Sequence edits at the interface of a nanobody and a YbaB/EbfC family protein

The target, a YbaB/EbfC family nucleoid-associated protein from the Parcubacteria group: MLDKLKQLKEARDIQKNLQNEKFSEERDGVGVVINGVFSVEKVFLNAELSKEGQENLIRECFNAAIKRAQTNMAAKFSGMVRG

The starting binder, a 126-residue nanobody: QVQLQESGGGLVQAGGSLRLSCAASGGIASMRNVAWFRQAPGKAREFAAGIIGRRGYIDYEDSVKGRFTISRDNAKNTMYLQMNSLKPEDTAVYYCAAGKSGAISSNRDVDEYDYWGKGTQVTVSS

Structure prediction before any mutation:
């Protein structure tokens, strides 16, 4: 019981730390900010661009930001496992 | 050739306010990301507040949220930190920082920022 409560608290601390990290990409005034648990925190659009232009750029920004967050998380877990 | 220069530090009583400025030579408008870090005596340099991207996503460290306000004025090549309701634990050297990258892999990491000011001392007395 006590070991499970400690593990739950440690998991919450890890999640909070991941939520505090921000990953972003911005192109032509279109952009995204996501956190380390892959939640989207902000989207920026540029109304001077066509609807299609905004859709294409936001997709690219999401994919780039997600890849960056995945790379950062992989590096952190690799460092933790080295022992 | 970008140089950052902080100003506005000083001694203030607890509960008081200070406004820090960070002037950039070579154009803060070319900087995608800007931040204030602080280093208390005997501690590591730690993130306080930052702006991600030119469209301006603002992030605050929990202990300053609601009391500090970060802003930037690209026309004046200046970033600001308005510090209200100051506490003795806010005593630190405050550094402005800026980065050119349009991509951020951890906005609270000192390694994400290419340019740094010399720092300005803020001392909050009780």
């Amino acid at each position: 019981m006590l070991d499970k409560l400690k593990q739950l608290k440690e998991a919450r601390d890890i999640q909070k730390n991941l939520q505090n990290e921000k990953f972003s990409e911005e192109r032509d005034g279109v952009g995204v900010v996501i956190n380390g648990v892959f939640s989207v925190e902000k989207v920026f659009l540029n109304a001077e661009l066509s609807k299609e232009g905004q859709e294409n750029l936001i997709r690219e920004c999401f994919n780039a930001a997600i890849k960056r967050a995945q790379t950062n998380m992989a590096a952190k877990f690799s460092g933790m496992v080295r022992g | 050739q970008v140089q950052l220069q902080e100003s506005g530090g000083g001694l203030v009583q607890a509960g008081g306010s200070l406004r820090l400025s960070c002037a950039a030579s070579g154009g803060i408008a070319s900087m995608r990301n800007v931040a204030w870090f602080r280093q208390a005596p005997g501690k590591a340099r730690e993130f306080a507040a930052g702006i991600i991207g030119r469209r301006g996503y603002i992030d605050y460290e929990d202990s300053v949220k609601g009391r500090f306000t970060i802003s930037r004025d690209n026309a004046k090549n200046t970033m600001y930190l308005q510090m209200n309701s100051l506490k003795p634990e806010d005593t630190a050297v405050y550094y402005c920082a800026a980065g050119k990258s349009g991509a951020i892999s951890s906005n609270r990491d000192v390694d994400e920022y290419d340019y740094w000011g010399k720092g300005t001392q803020v001392t909050v007395s009780s």

The site combined strand residues of the target (Lys22 to Glu26, Val33, Glu41, Lys42 and Phe44) with nearby loop residues and the helical Lys16, Asn20 and Arg68. The nanobody met it mainly through its CDR2 and CDR3 loops. Both chains are numbered sequentially, without an antibody numbering scheme. All structures and binding outcomes were computed, not measured. Each design was compared with the parent sequence, meaning the best one up to that point.

1. There was reason to expect that Arg54Leu + Gly56Lys + Tyr57Asn + Ser106Thr would make binding much weaker. In the parent, CDR2 Tyr57 lay against target Lys22, Val33, Glu41 and Lys42 and hydrogen-bonded to Glu41, a surface that asparagine is probably too small to cover. The design could not be placed reliably on the target, and no single edit could be blamed.

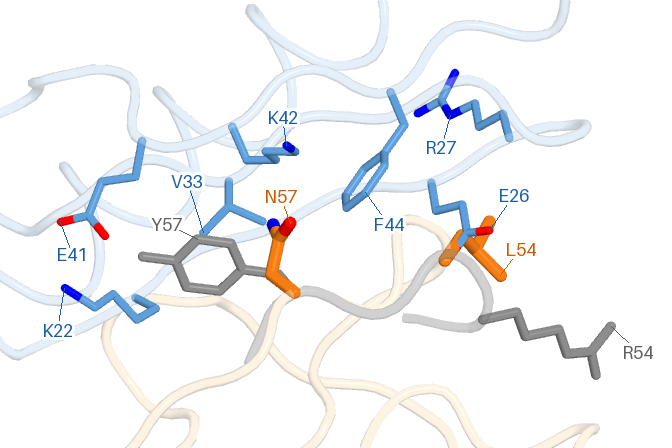
Tyr57Asn and Arg54Leu overlaid on the parent pose near target Lys22, Glu26 and Glu41, with old side chains gray, new ones orange and target residues blue. Dashes in these pictures mark polar contacts in a single prediction; the discussion ignores those that don't recur across predictions.

2. Predicted affinity after Gly53Pro + Tyr57Asp + Ile104Thr + Ser105Ala was greatly reduced, and no dependable pose emerged. Aspartate would replace the binder's aromatic ring with a negative charge near target Glu41. The CDR3 edits also altered residues that had paired with the backbone of target Ser24 and rested on Phe23, so several causes were possible.

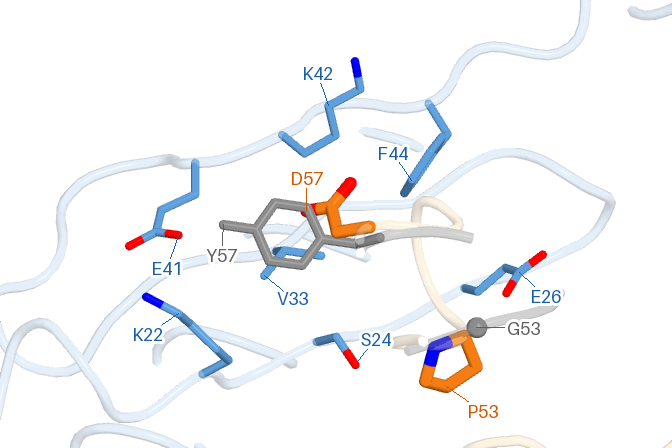
Tyr57Asp and Gly53Pro on the parent pose, with target Lys22, Glu26, Val33 and Glu41.

3. Gly102Ala, placed in the parent sequence, appeared favorable to predicted binding. This CDR3 glycine had only grazed target Ser24, Glu25 and Glu26, whereas alanine formed a backbone-to-backbone hydrogen bond with Glu26. Binder Arg32, in CDR1, also gained a salt bridge to Glu26. Alanine restricts the backbone more than glycine and may have steadied the loop against the target strand. The edit was carried forward.

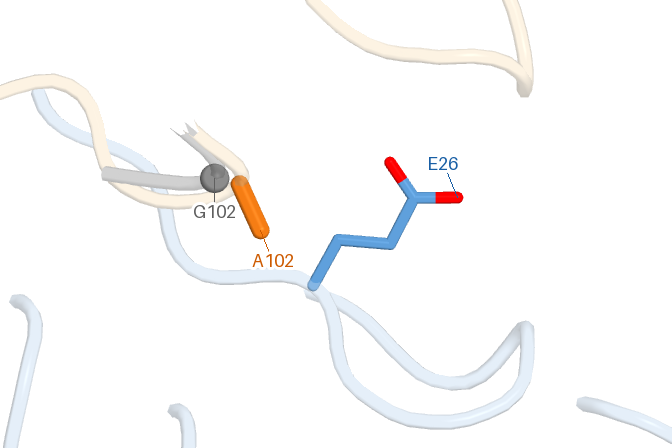
Gly102Ala beside target Glu26.

4. For Arg32Leu + Ala103Asp + Ser105Phe + Ser106Asp, the computed effect on binding was strongly unfavorable. Leucine could not keep the salt bridge to target Glu26. In CDR3, Ala103 had rested on target Arg68, and Ser106 had hydrogen-bonded to target Glu21, which an aspartate might repel. Without a trustworthy pose, these effects could not be separated.

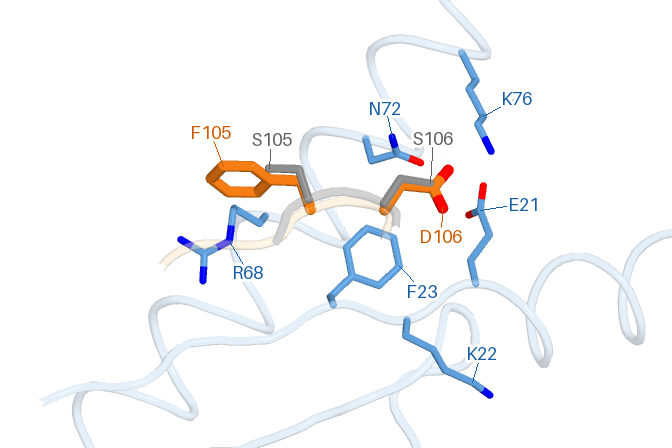
Ser105Phe and Ser106Asp on the parent pose, with target Glu21, Phe23, Arg68 and Asn72.

5. Introduced into the parent sequence, Tyr57Phe + Asp59Trp + Ser106Thr produced a predicted loss in binding. Phenylalanine kept the ring but lacked the hydroxyl for bonding to target Glu41, while tryptophan put bulk where binder Asp59 had lain against target Lys22. Either might have contributed, as might the threonine, but the pose was too uncertain to tell.

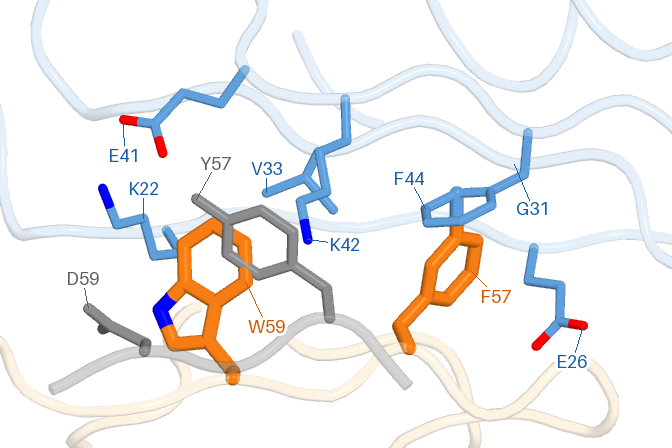
Tyr57Phe and Asp59Trp with target Lys22, Val33, Glu41 and Phe44.

6. Introduced into the binder, Arg55Lys + Tyr57Asp + Asp59Ser + Arg108Tyr gave a modelled affinity that was severely compromised, with no reliable pose. CDR2 Arg55 had lain on target Phe44 and hydrogen-bonded to the backbone of Gly29 and Leu45, a bridge that lysine's single amino group may struggle to make. Also replaced were binder Tyr57 and Arg108, the latter a partner of target Asn20.

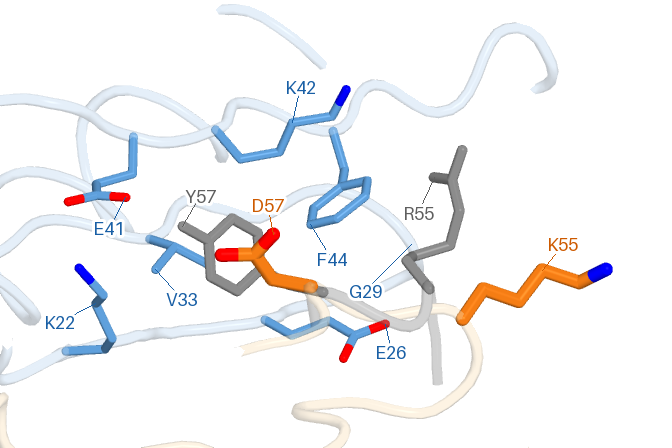
Tyr57Asp and Arg55Lys on the parent pose, with target Gly29, Glu41 and Phe44.

7. Ile104Val was expected to leave binding about as strong as before. Valine kept the backbone pairing with target Ser24 but lost a backbone hydrogen bond to Arg68. Meanwhile, the backbone of binder Arg55 bonded to target Glu26, and binder Ser105 settled on target Phe23. A slightly smaller branched hydrophobe thus seemed tolerable here, although the edit was not retained.

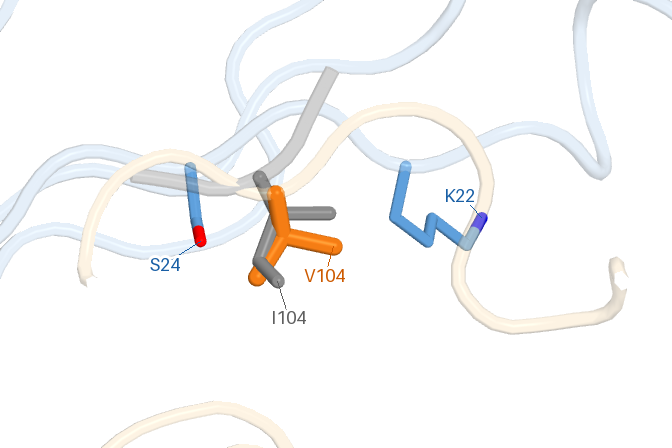
Ile104Val with target Lys22 and Ser24.

8. Predicted affinity after Ile52Leu + Arg54Leu + Ala102Pro was essentially unchanged, and the parent was kept. Leu52 made lighter contact with target Lys22 than isoleucine had. Binder positions 54 and 102 both still bonded to target Glu26 through their backbones, which probably explains why such different side chains were accepted.

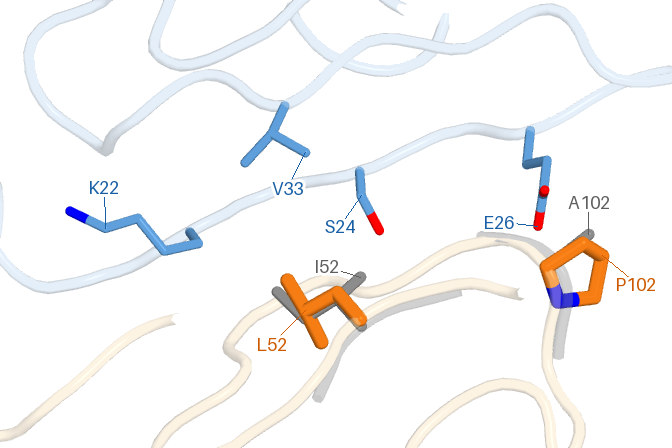
Ala102Pro and Ile52Leu with target Lys22, Ser24 and Glu26.

9. Tyr57Arg, placed in the parent sequence, appeared highly unfavorable to predicted binding. This edit alone left the binder without a credible pose. Tyrosine had covered target Lys22, Val33, Glu41, Lys42 and Phe44 while hydrogen-bonding to Glu41. Arginine could in principle pair with that glutamate, but the patch seemed to need a flat ring with a polar tip.

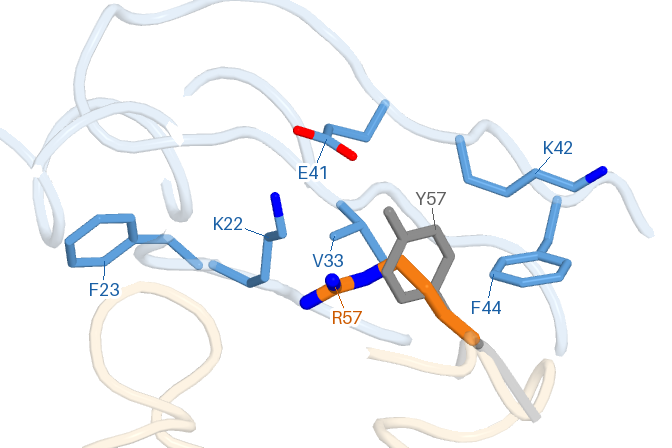
Tyr57Arg on the parent pose, with target Lys22, Val33, Glu41, Lys42 and Phe44.

10. For Arg32Met + Tyr57Val + Asn107Ser, the computed effect on binding was sharply unfavorable, and the pose was unresolved. Methionine could not form the salt bridge to target Glu26, valine lacked tyrosine's reach and hydroxyl, and serine shortened a CDR3 residue that had bonded to the backbone of target Lys22. The result was consistent with a need for Tyr57 but did not isolate it.

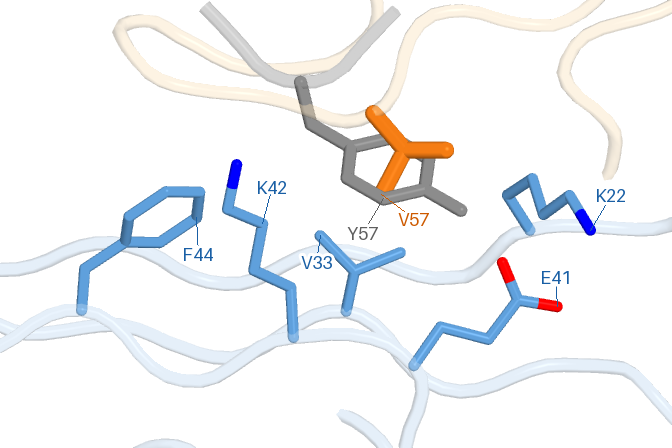
Tyr57Val with target Val33, Glu41, Lys42 and Phe44.

11. Introduced into the parent sequence, Ile52Leu + Ile58Leu + Ala103Gly produced a predicted gain in binding. Leu52 still lay against target Lys22, Leu58 made no lasting contact, and Gly103 only brushed target Arg68, on which alanine had rested. Binder Arg32 lost its salt bridge, but the Arg55 backbone bonded to target Glu26, and framework Asp62 added contacts with target Lys16 and Asn20. The binder may have seated itself better overall, though no single edit could be credited. All three were carried forward.

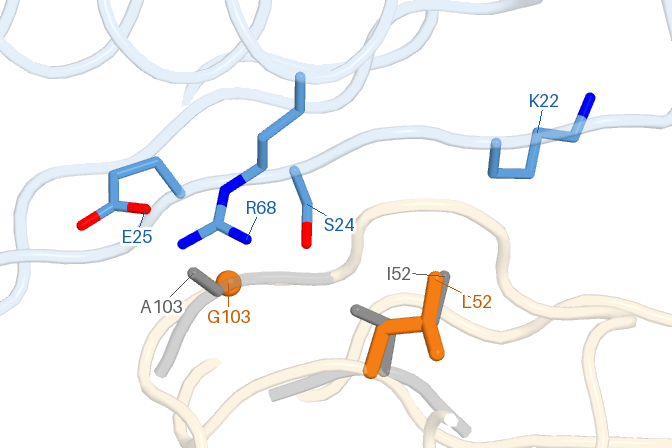
Ala103Gly and Ile52Leu with target Lys22, Ser24, Glu25 and Arg68.

12. Introduced into the binder, Gly103Glu gave a predicted affinity that was badly compromised. The glutamate lay against target Arg68 without forming a salt bridge. Elsewhere, binder Arg55 lost its bond to target Leu45, Tyr57 its contact with target Phe44, and Asp62 its packing against target Lys16. A long side chain here probably nudged the binder away from these distant contacts.

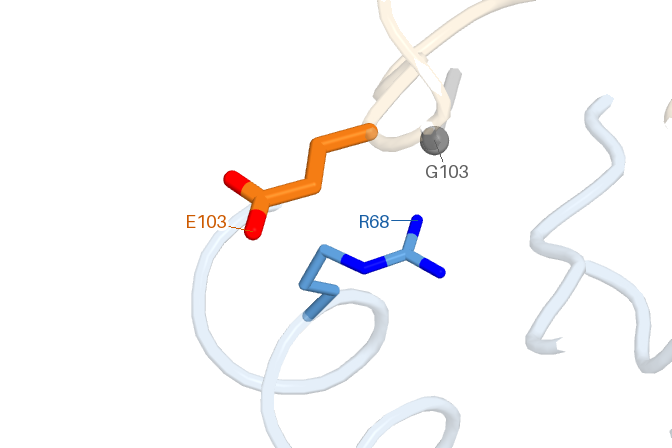
Gly103Glu beside target Arg68, with the parent binder overlaid on the new pose.

13. There was reason to expect that Ser105Tyr would make binding much weaker. Serine had hydrogen-bonded to target Arg68, whereas tyrosine lay against Phe23 and Asn72 instead. Binder Ala102 lost its backbone pairing with target Glu26, and Asp62 lost contacts with target Lys16 and Asn20. The ring apparently found room only at the expense of the surrounding fit.

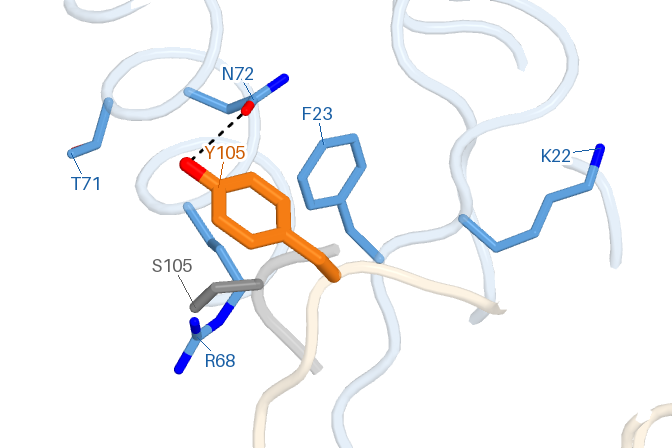
Ser105Tyr with target Phe23, Arg68 and Asn72.

14. Predicted affinity after Ile28Leu + Asn33Asp + Ser105Pro + Asn107Glu was improved, and the pose shifted. Glu107 kept asparagine's backbone pairing with target Lys22, gave up its other contacts there, and added hydrogen bonds to Ser24 and a salt bridge to Arg68. Pro105 bonded to Arg68 through its backbone. In CDR1, Leu28 made no stable contact and Asp33 only skimmed target Ser24, while Arg32 gained bonds to Ser24 but came near the like-charged Arg68. Binder Asp62 lost target Lys16, and Tyr57 no longer packed against target Glu41. Glu107 offered a plausible explanation but was never tested alone. All four edits were carried forward.

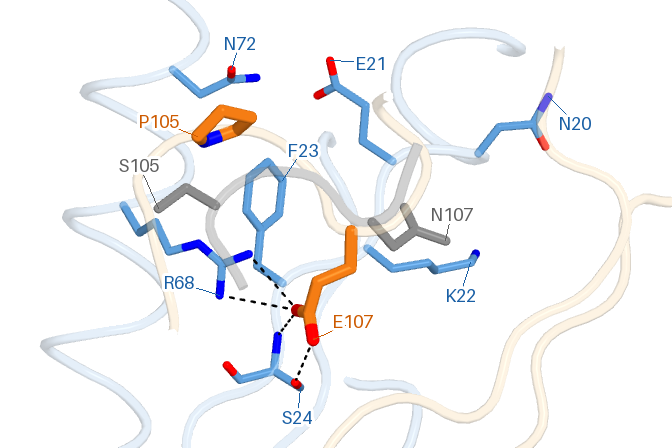
Asn107Glu and Ser105Pro with target Lys22, Phe23, Ser24 and Arg68.

15. Arg55Tyr + Ile104Gln + Arg108Asn, placed in the parent sequence, appeared very unfavorable to predicted binding, and no convincing pose was found. Tyrosine was unlikely to reproduce arginine's bonds to the backbone of target Gly29 and Leu45. Glutamine put a polar group where Ile104 now lay on target Thr71 and Asn72, and asparagine may have been too short to reach target Asn20. Their separate costs remained unknown.

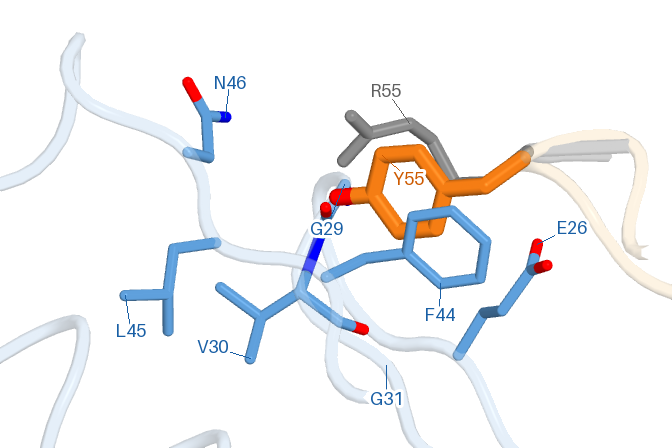
Arg55Tyr on the parent pose, with target Glu26, Gly29, Phe44 and Leu45.

16. For Ile104Asn, the computed effect on binding was strongly unfavorable. Asparagine lay against target Arg68 and Thr71 instead of Thr71 and Asn72. Binder Glu112 lost its salt bridge to target Arg68, and Ser106 exchanged a bond to the backbone of target Lys22 for one to Glu21. Together with the earlier tolerance of valine, this suggested that a branched hydrophobe helped position CDR3.

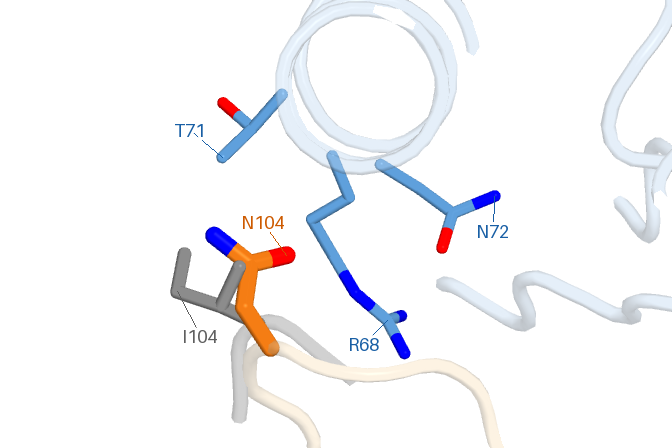
Ile104Asn with target Arg68, Thr71 and Asn72.

17. Introduced into the parent sequence, Leu52Phe + Gly53Arg + Arg108Ser produced a large predicted loss in binding. Both CDR2 edits added bulk near the target strand, where Leu52 had touched Lys22 and Gly53 had skirted Ser24 and Glu26. Serine removed the arginine that bonded to target Asn20. Crowding and lost contact were both plausible, but no reliable pose was available to distinguish them.

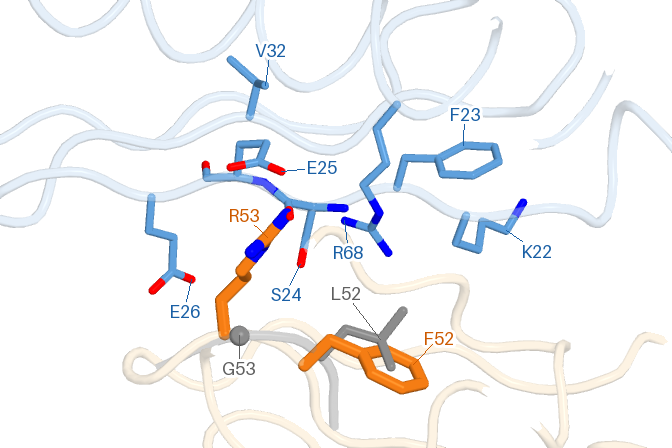
Gly53Arg and Leu52Phe on the parent pose, with target Lys22, Ser24 and Glu26.

The best sequence was design 14, which carried Ile28Leu + Asn33Asp + Ile52Leu + Ile58Leu + Gly102Ala + Ala103Gly + Ser105Pro + Asn107Glu. It had a confidently modelled interface and was predicted to bind far better than the starting nanobody.

Its sequence: QVQLQESGGGLVQAGGSLRLSCAASGGLASMRDVAWFRQAPGKAREFAAGILGRRGYLDYEDSVKGRFTISRDNAKNTMYLQMNSLKPEDTAVYYCAAGKSAGIPSERDVDEYDYWGKGTQVTVSS

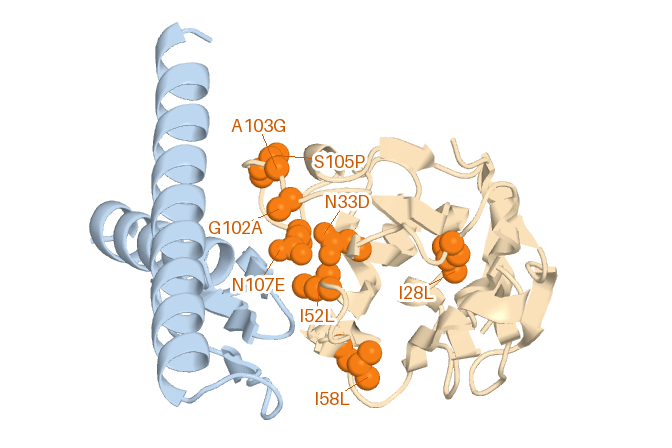
The whole final complex, with the target pale blue, the binder pale orange and side chains that differ from the start as orange spheres.

For this target, the predictions favored a CDR2 with tyrosine at 57, covering target Val33, Lys42 and Phe44 and bonding to Glu41. They also supported arginine at 55, reaching the backbone of target Gly29 and Leu45, although it was only ever replaced alongside other edits, as was Arg108 at target Asn20. Binder positions 54 and 102, which met target Glu26 through their backbones, were more permissive.

In CDR3, they favored alanine over glycine at 102, a small residue at 103, a branched hydrophobe at 104 against target Thr71 and Asn72, and a compact residue at 105. Glutamate at 107, linking target Ser24 and Arg68, belonged to the best combination. They argued against replacing Tyr57, putting glutamate at 103, making 104 polar or placing a large aromatic at 105, since a new local contact could cost several others across the interface.